Side-chain replacements in an antibody against a DUF3781 protein

The target is a DUF3781 domain-containing protein from Lactobacillaceae: MPANPELLASIKNQVCYTDLVYQRVNKKLKVDFSRSEIEKLVQDILSDDQTTVEKQGKNYYVSGLAYSTRLTINSFNFRLIAADRL

The starting antibody Fv, numbered sequentially along each chain, is: VH: QVQLQQSGPRLVRPSQTLSLTCAISGDSVSSKSAAWSWIRQSPSRGLEWLGRTGYLPKWTDDYAVSVKSRITVNPDTSRNQFTLQLNSVTPEDTALYYCARERRTDSILGLYIDYWGQGTLVTVSS VL: QSALTQPASVSGSPGQSITISCTGTSSDGASIGGVSWYQQHPDKAPKVLLYEVSKRPSGVSSRFSGSKSGNTASLTISGLQAEDQADYHCSSGGLFVPTVFGGGTKLTVL

Predicted structure:
Amino acid sequence: MPANPELLASIKNQVCYTDLVYQRVNKKLKVDFSRSEIEKLVQDILSDDQTTVEKQGKNYYVSGLAYSTRLTINSFNFRLIAADRL
Amino acid sequence: QVQLQQSGPRLVRPSQTLSLTCAISGDSVSSKSAAWSWIRQSPSRGLEWLGRTGYLPKWTDDYAVSVKSRITVNPDTSRNQFTLQLNSVTPEDTALYYCARERRTDSILGLYIDYWGQGTLVTVSS
Amino acid sequence: QSALTQPASVSGSPGQSITISCTGTSSDGASIGGVSWYQQHPDKAPKVLLYEVSKRPSGVSSRFSGSKSGNTASLTISGLQAEDQADYHCSSGGLFVPTVFGGGTKLTVL
Repeated sequence: MPANPELLASIKNQVCYTDLVYQRVNKKLKVDFSRSEIEKLVQDILSDDQTTVEKQGKNYYVSGLAYSTRLTINSFNFRLIAADRL
Repeated sequence: QVQLQQSGPRLVRPSQTLSLTCAISGDSVSSKSAAWSWIRQSPSRGLEWLGRTGYLPKWTDDYAVSVKSRITVNPDTSRNQFTLQLNSVTPEDTALYYCARERRTDSILGLYIDYWGQGTLVTVSS
Repeated sequence: QSALTQPASVSGSPGQSITISCTGTSSDGASIGGVSWYQQHPDKAPKVLLYEVSKRPSGVSSRFSGSKSGNTASLTISGLQAEDQADYHCSSGGLFVPTVFGGGTKLTVL
């Protein structure tokens, strides 16, 4: 699968979080991570060389295969929307 | 220091349930920094991870596909131990069984085993 | 299930360095970043040597080191000693990824 390293680096630098997204991530992944742990997970996924990204509609869908996790990030404002198990 | 002390029978008949217990000292089975697992070892298959339970937090139990339909790993907070139950055993379940503690690495999702129990050789035969 | 390949055996003489490889499939390539290594002497439980590729727990000799290149992790034992004769197992796993072991490597010290 082709990587898009420039786009992933751009997303990595701009991703941001609302107060409610942390509990949504914990609920969806069935974990109880701190805010800093969730942000580290997101950064690690975006930094991994096996991670892929696809834009569909208004969102980036970031597939972190090594982490069995997909991120949904708004492509306009870079807010993390969701994290889901692959 | 953490110690894992195993107990349970050495001989189980085919079709019966294999039950093993792992008593924990120096930590809590409900620790939010650990998971608790069972691994077995045989000459033909080497080390084989069977499953884990843990409170990392809101942990769901994970089981190896090969035993998923027959296995349960249960924590017991009141006795600070965890058990293996493996149903409907056959002679192919003959192995040396270990309990283990899994810890998180600096990678937020990574786990490794830092303590192993002493091992219990279980023979399944009629 | 077994996604990690190790050589069946390696050998070396006292004082030499040896390396044991652990190779994942392409789908497990990033899981090699979480590889751990266990030493097992005959009739004993395994003991952790390394975790997260190269990190040594307290009490593990600095003669044991680890590295990763692409889809292959390596355990290196320097200054080989008679007591290093044992089985060595690599493993990978995590919260969302099932734990797997390599097939094991028997190290013989000549």

All structures and outcomes here are computed predictions, and none has been tested experimentally.

The first variant is heavy R104→D/light L95→W. Heavy R104 forms a salt bridge with target E37, and light L95 rests against target F33. This variant is predicted to bind worse than the start, which remains the current lead, and it has no reliable modelled position on the target. Aspartate could repel the glutamate, or tryptophan could be too bulky, but the effects cannot be separated.

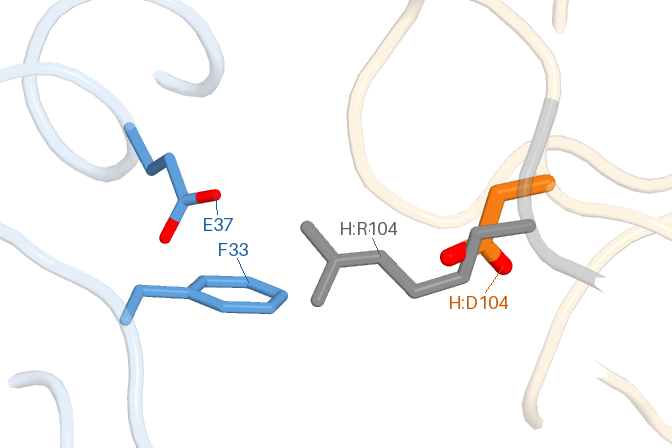
Heavy R104→D beside target F33 and E37, with the old side chain gray, the new one orange and target residues blue. Only one of the repeated predictions is pictured each time, with dashes for its possible hydrogen bonds; the text follows the consensus of the predictions, so the two can differ.

Light G29→R/F96→V changes a glycine with no steady contact and a phenylalanine lying against target L29, V31 and R85. Its predicted binding is weaker than the current lead's, and its placement is uncertain. Losing the aromatic ring is a plausible cause, though the arginine may contribute.

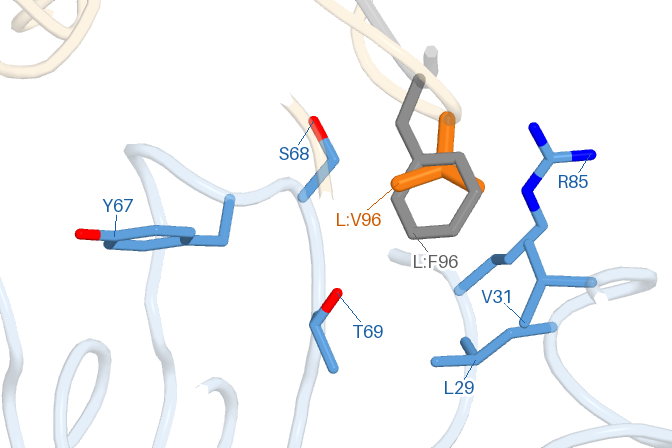
Light F96→V with target L29, V31, Y67 and R85.

Light G29→H changes that same CDR-L1 glycine alone. The modelled complex holds about as well as before, so glycine stays. Histidine touches target Q50 and hydrogen-bonds to it, perhaps gaining little because both groups could otherwise bond to water.

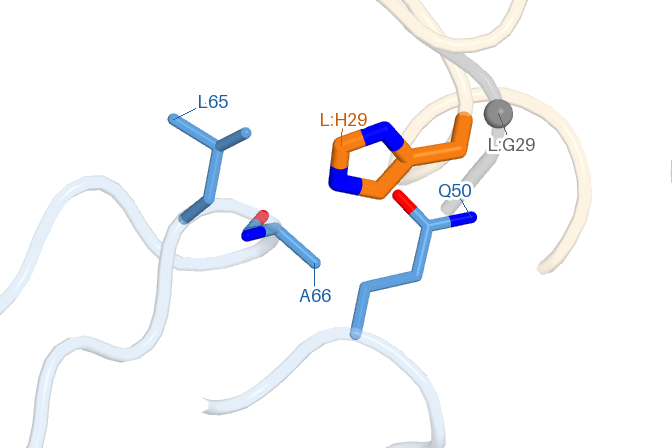
Light G29→H with target Q50, L65 and A66.

Heavy I108→L alters a CDR-H3 residue nestled against target F33, E37 and L41. The variant is expected to bind worse, and no dependable binding arrangement emerges. Leucine matches isoleucine in size and greasiness but branches farther from the backbone, suggesting that shape matters here.

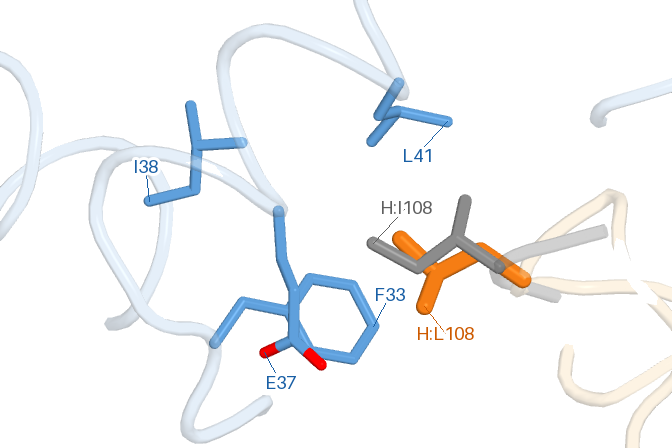
Heavy I108→L with target F33, E37, I38 and L41.

Heavy P57→Y replaces a CDR-H2 proline that touches target D32. Predicted binding is about the same as the current lead's, and the replacement is dropped. Tyrosine lies against target K30 and V31 instead, so the position seems to accept bulk without rewarding it.

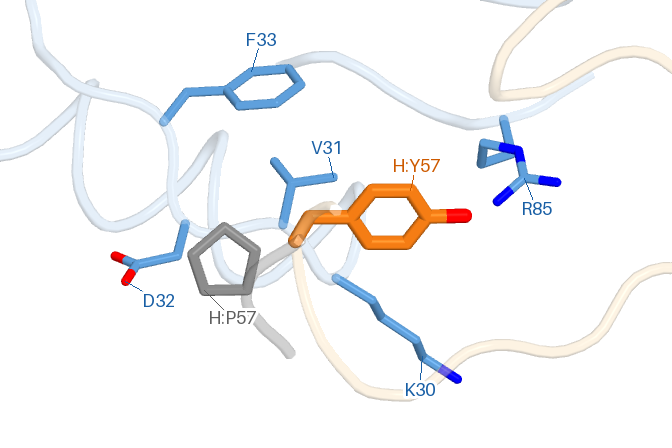
Heavy P57→Y with target K30, V31 and D32.

Heavy I108→Y returns to the isoleucine beside target F33, E37 and L41. With this replacement, the complex is expected to weaken. The antibody cannot be placed with confidence, but a large, polar-tipped ring plausibly fits poorly where even leucine is disfavored.

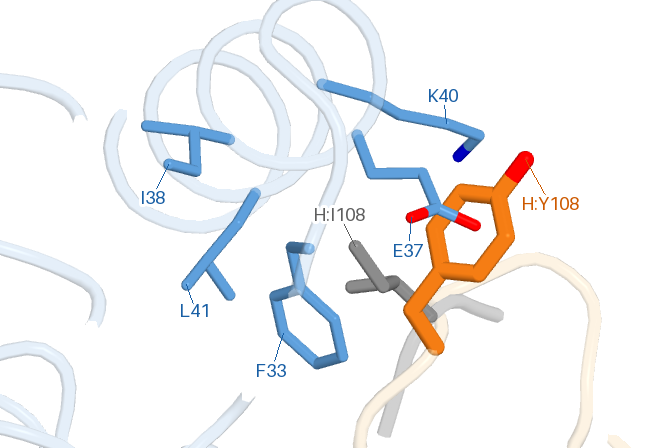
Heavy I108→Y with target F33, E37, K40 and L41.

Heavy P57→A/light G34→F changes the proline against target D32 and a CDR-L1 glycine with no lasting contact. The variant is predicted to bind better and becomes the current lead. Alanine touches target V31, and phenylalanine meets target Y67. Elsewhere, heavy I108 reaches target K40, light S31 hydrogen-bonds to target Q50, and heavy K58 comes near the like-charged target K30. The new aromatic contact is an appealing explanation, although removing proline may also help the heavy loop settle.

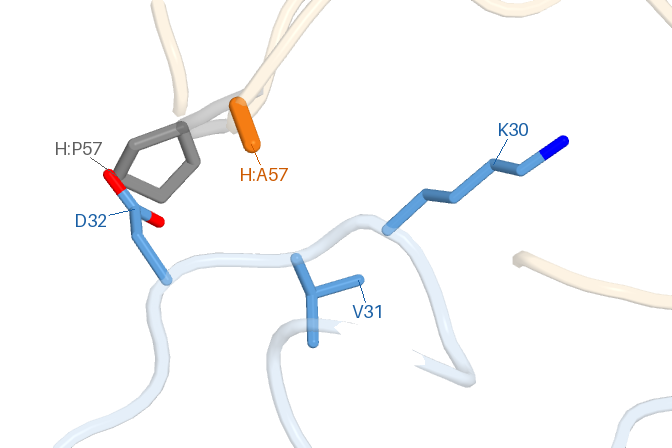
Heavy P57→A with target K30, V31 and D32.

Light V97→T puts a hydroxyl on a CDR-L3 side chain that contacts target Y67 and S68. The prediction shows no real difference from the current lead, so valine stays. Threonine only grazes target S68. Meanwhile, heavy A57 gains a backbone hydrogen bond with target D32, and heavy K58 moves away from the charge of target K30, but heavy K32 loses its salt bridge to target D32 and heavy L56 leaves target V31. These and other shifts may cancel.

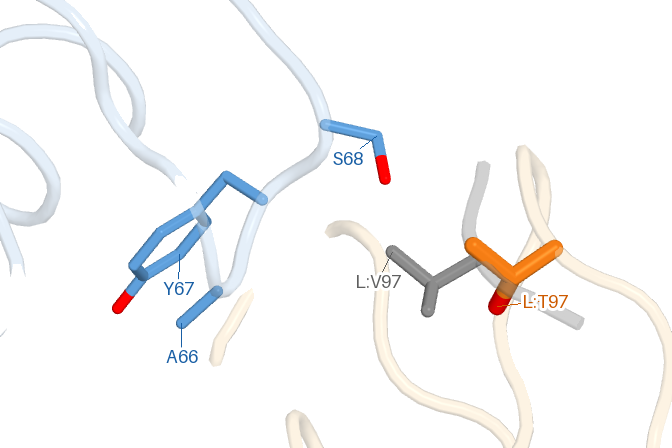
Light V97→T with target A66, Y67 and S68.

Heavy L109→W enlarges a CDR-H3 residue seated among target F33, L41 and Y67. Owing to this replacement, the modelled complex weakens. Tryptophan keeps those partners and adds a hydrogen bond to the backbone of target Y67, but heavy I108 loses target L41 and light F96 loses target L29. The larger ring seems to make room at its neighbors' expense.

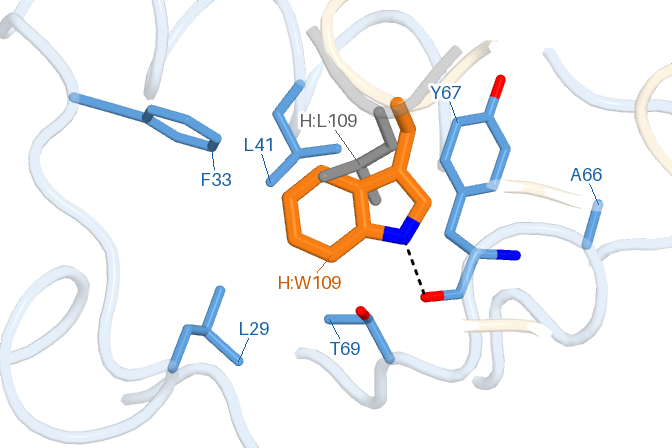
Heavy L109→W with target L29, F33, L41 and Y67.

In heavy L56→S/light I32→S, the original leucine leans on target V31, and the isoleucine's backbone hydrogen-bonds to target Q50. The variant is expected to bind worse. Heavy S56 merely brushes target V31 and D32, while light S32 touches target A66. Heavy R104 regains its bridge to target E37, absent in the current lead, but heavy A57, heavy I108 and light V97 all lose some packing. Reduced hydrophobic surface at either position could be responsible.

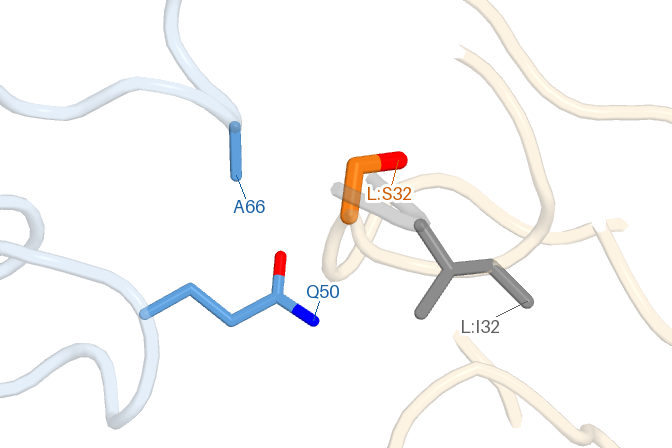
Light I32→S with target Q50 and A66.

Heavy K58→E reverses the charge of a CDR-H2 lysine lying against target K30. Predicted binding improves, and the variant becomes the current lead. Glutamate keeps the contact and forms a salt bridge, while heavy T60 also meets target K30. Turning repulsion into attraction is the likely reason.

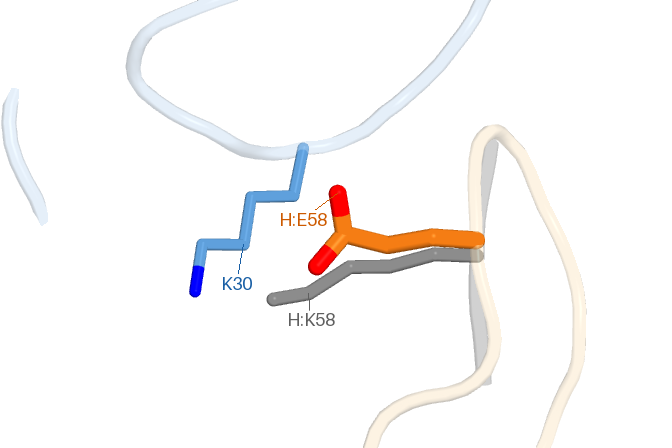
Heavy K58→E with target K30.

Heavy G54→Y adds a ring at a CDR-H2 position with no regular target contact. The computed complex strengthens, and this variant takes over as the current lead. Tyrosine only skims target R85, and heavy T60 eases away from target K30, so the contacts do not explain the gain.

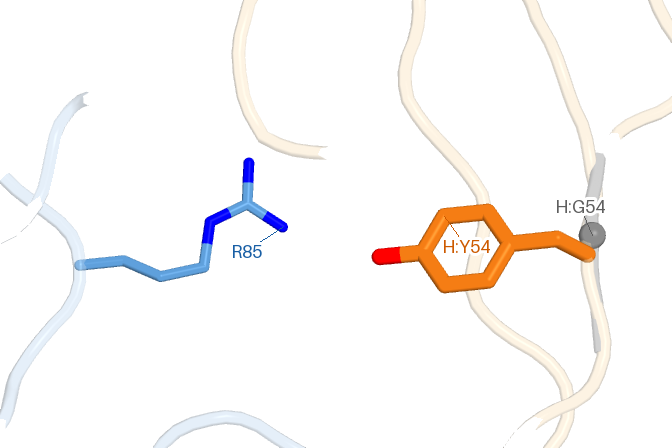
Heavy G54→Y with target R85.

Heavy L56→I/R103→L changes the leucine against target V31 and a CDR-H3 arginine with no steady target partner. The variant is expected to bind about equally and is not kept. Isoleucine preserves the contact, heavy L103 stays unengaged, and heavy E58 loses its salt bridge. Heavy position 56 appears to tolerate a similar hydrophobic residue.

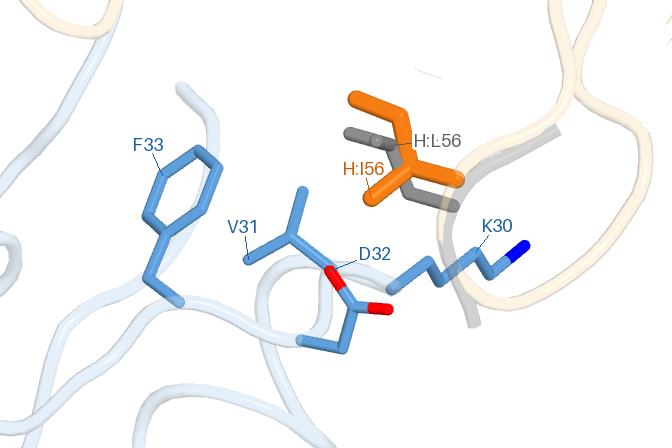
Heavy L56→I with target K30, V31, D32 and F33.

Heavy R103→Q/L109→K changes the same arginine and the leucine among target F33, L41 and Y67. Binding is predicted to be worse than the current lead's. Glutamine finds no steady partner. Lysine keeps target Y67 and hydrogen-bonds to the backbone of target A66, but gives up target F33 and L41. Light F96 picks up target F33, while the light-chain hydrogen bonds to target Q50 and the bridge from heavy D62 to target R85 disappear. A charge on a hydrophobic patch is the likelier cause, though it is not tested alone.

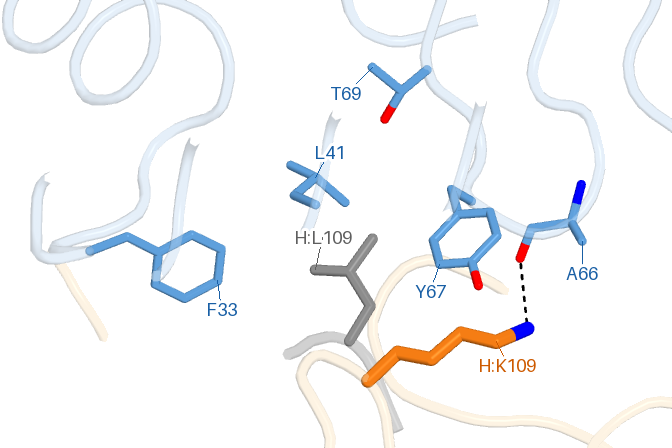
Heavy L109→K with target F33, L41, A66 and Y67.

Light F34→V shortens the side chain resting on target Y67. As a result, the predicted complex weakens. Valine makes no lasting contact, and light I32 loses its backbone hydrogen bond to target Q50. This supports a contribution from the phenylalanine itself, presumably because it spans a gap that valine and glycine cannot.

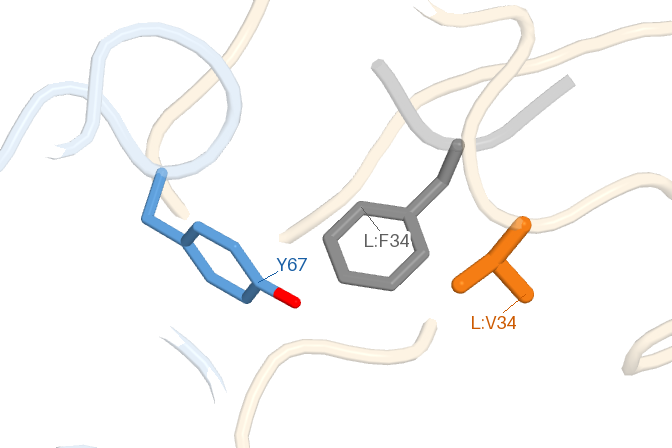
Light F34→V with target Y67.

Heavy I108→F replaces the isoleucine that now touches target F33, E37, K40 and L41. The variant is predicted to bind far worse. Phenylalanine retains only target E37 and K40, losing the hydrophobic partners. As with leucine and tyrosine, the likely problem is a site that suits isoleucine's particular shape.

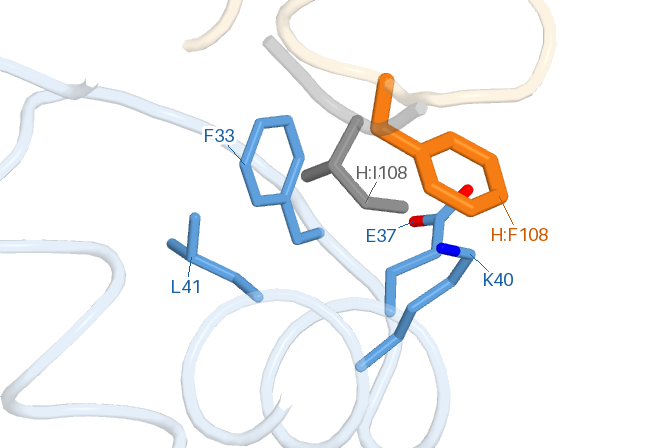
Heavy I108→F with target F33, E37, K40 and L41.

Light F96→E replaces the CDR-L3 residue that covers target L29, V31 and R85 and whose backbone hydrogen-bonds to that arginine. Computed binding falls far below the current lead's, and the variant has no trustworthy placement. Despite the nearby positive charge, this spot seems to need a broad nonpolar surface, consistent with the earlier variant carrying valine here.

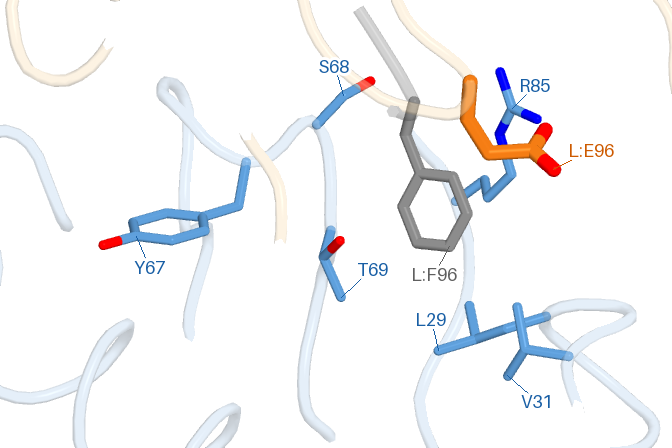
Light F96→E, laid onto the earlier design's pose, with target L29, V31, Y67 and R85.

Heavy T60→S removes a methyl group from a CDR-H2 residue in faint contact with target K30 and R85. The modelled complex weakens, so threonine stays. Serine grazes only target K30, a change too small to explain the result convincingly.

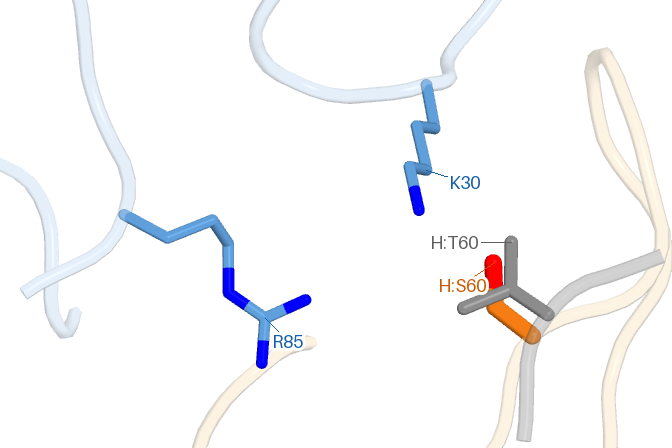
Heavy T60→S with target K30 and R85.

The best design carries heavy G54→Y/P57→A/K58→E and light G34→F, and is predicted to bind far better than the start: VH: QVQLQQSGPRLVRPSQTLSLTCAISGDSVSSKSAAWSWIRQSPSRGLEWLGRTYYLAEWTDDYAVSVKSRITVNPDTSRNQFTLQLNSVTPEDTALYYCARERRTDSILGLYIDYWGQGTLVTVSS VL: QSALTQPASVSGSPGQSITISCTGTSSDGASIGFVSWYQQHPDKAPKVLLYEVSKRPSGVSSRFSGSKSGNTASLTISGLQAEDQADYHCSSGGLFVPTVFGGGTKLTVL

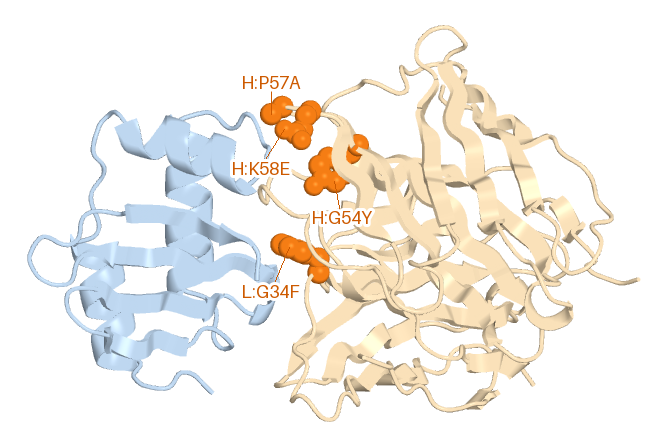
The whole final complex, with the target pale blue, the antibody pale orange and side chains that differ from the start as orange spheres.

Against this target, the predictions favor a closely fitted hydrophobic center: isoleucine at heavy 108 and leucine at heavy 109 over target F33 and L41, phenylalanine at light 96 against target L29, V31 and R85, and phenylalanine at light 34 joining light V97 at target Y67. Leucine or isoleucine suits heavy 56 beside target V31.

Around that center, they favor complementary charge, most clearly glutamate at heavy 58 opposite target K30. The modelled interface also pairs heavy K32 with target D32 and heavy D62 with target R85, while light S31 and the backbone of light I32 hydrogen-bond to target Q50. Tyrosine at heavy 54 and threonine at heavy 60 are preferred despite scant contact. The predictions argue against reshaping heavy 108, adding bulk or charge at heavy 109, removing the rings at light 34 or 96, and facing target K30 with another lysine.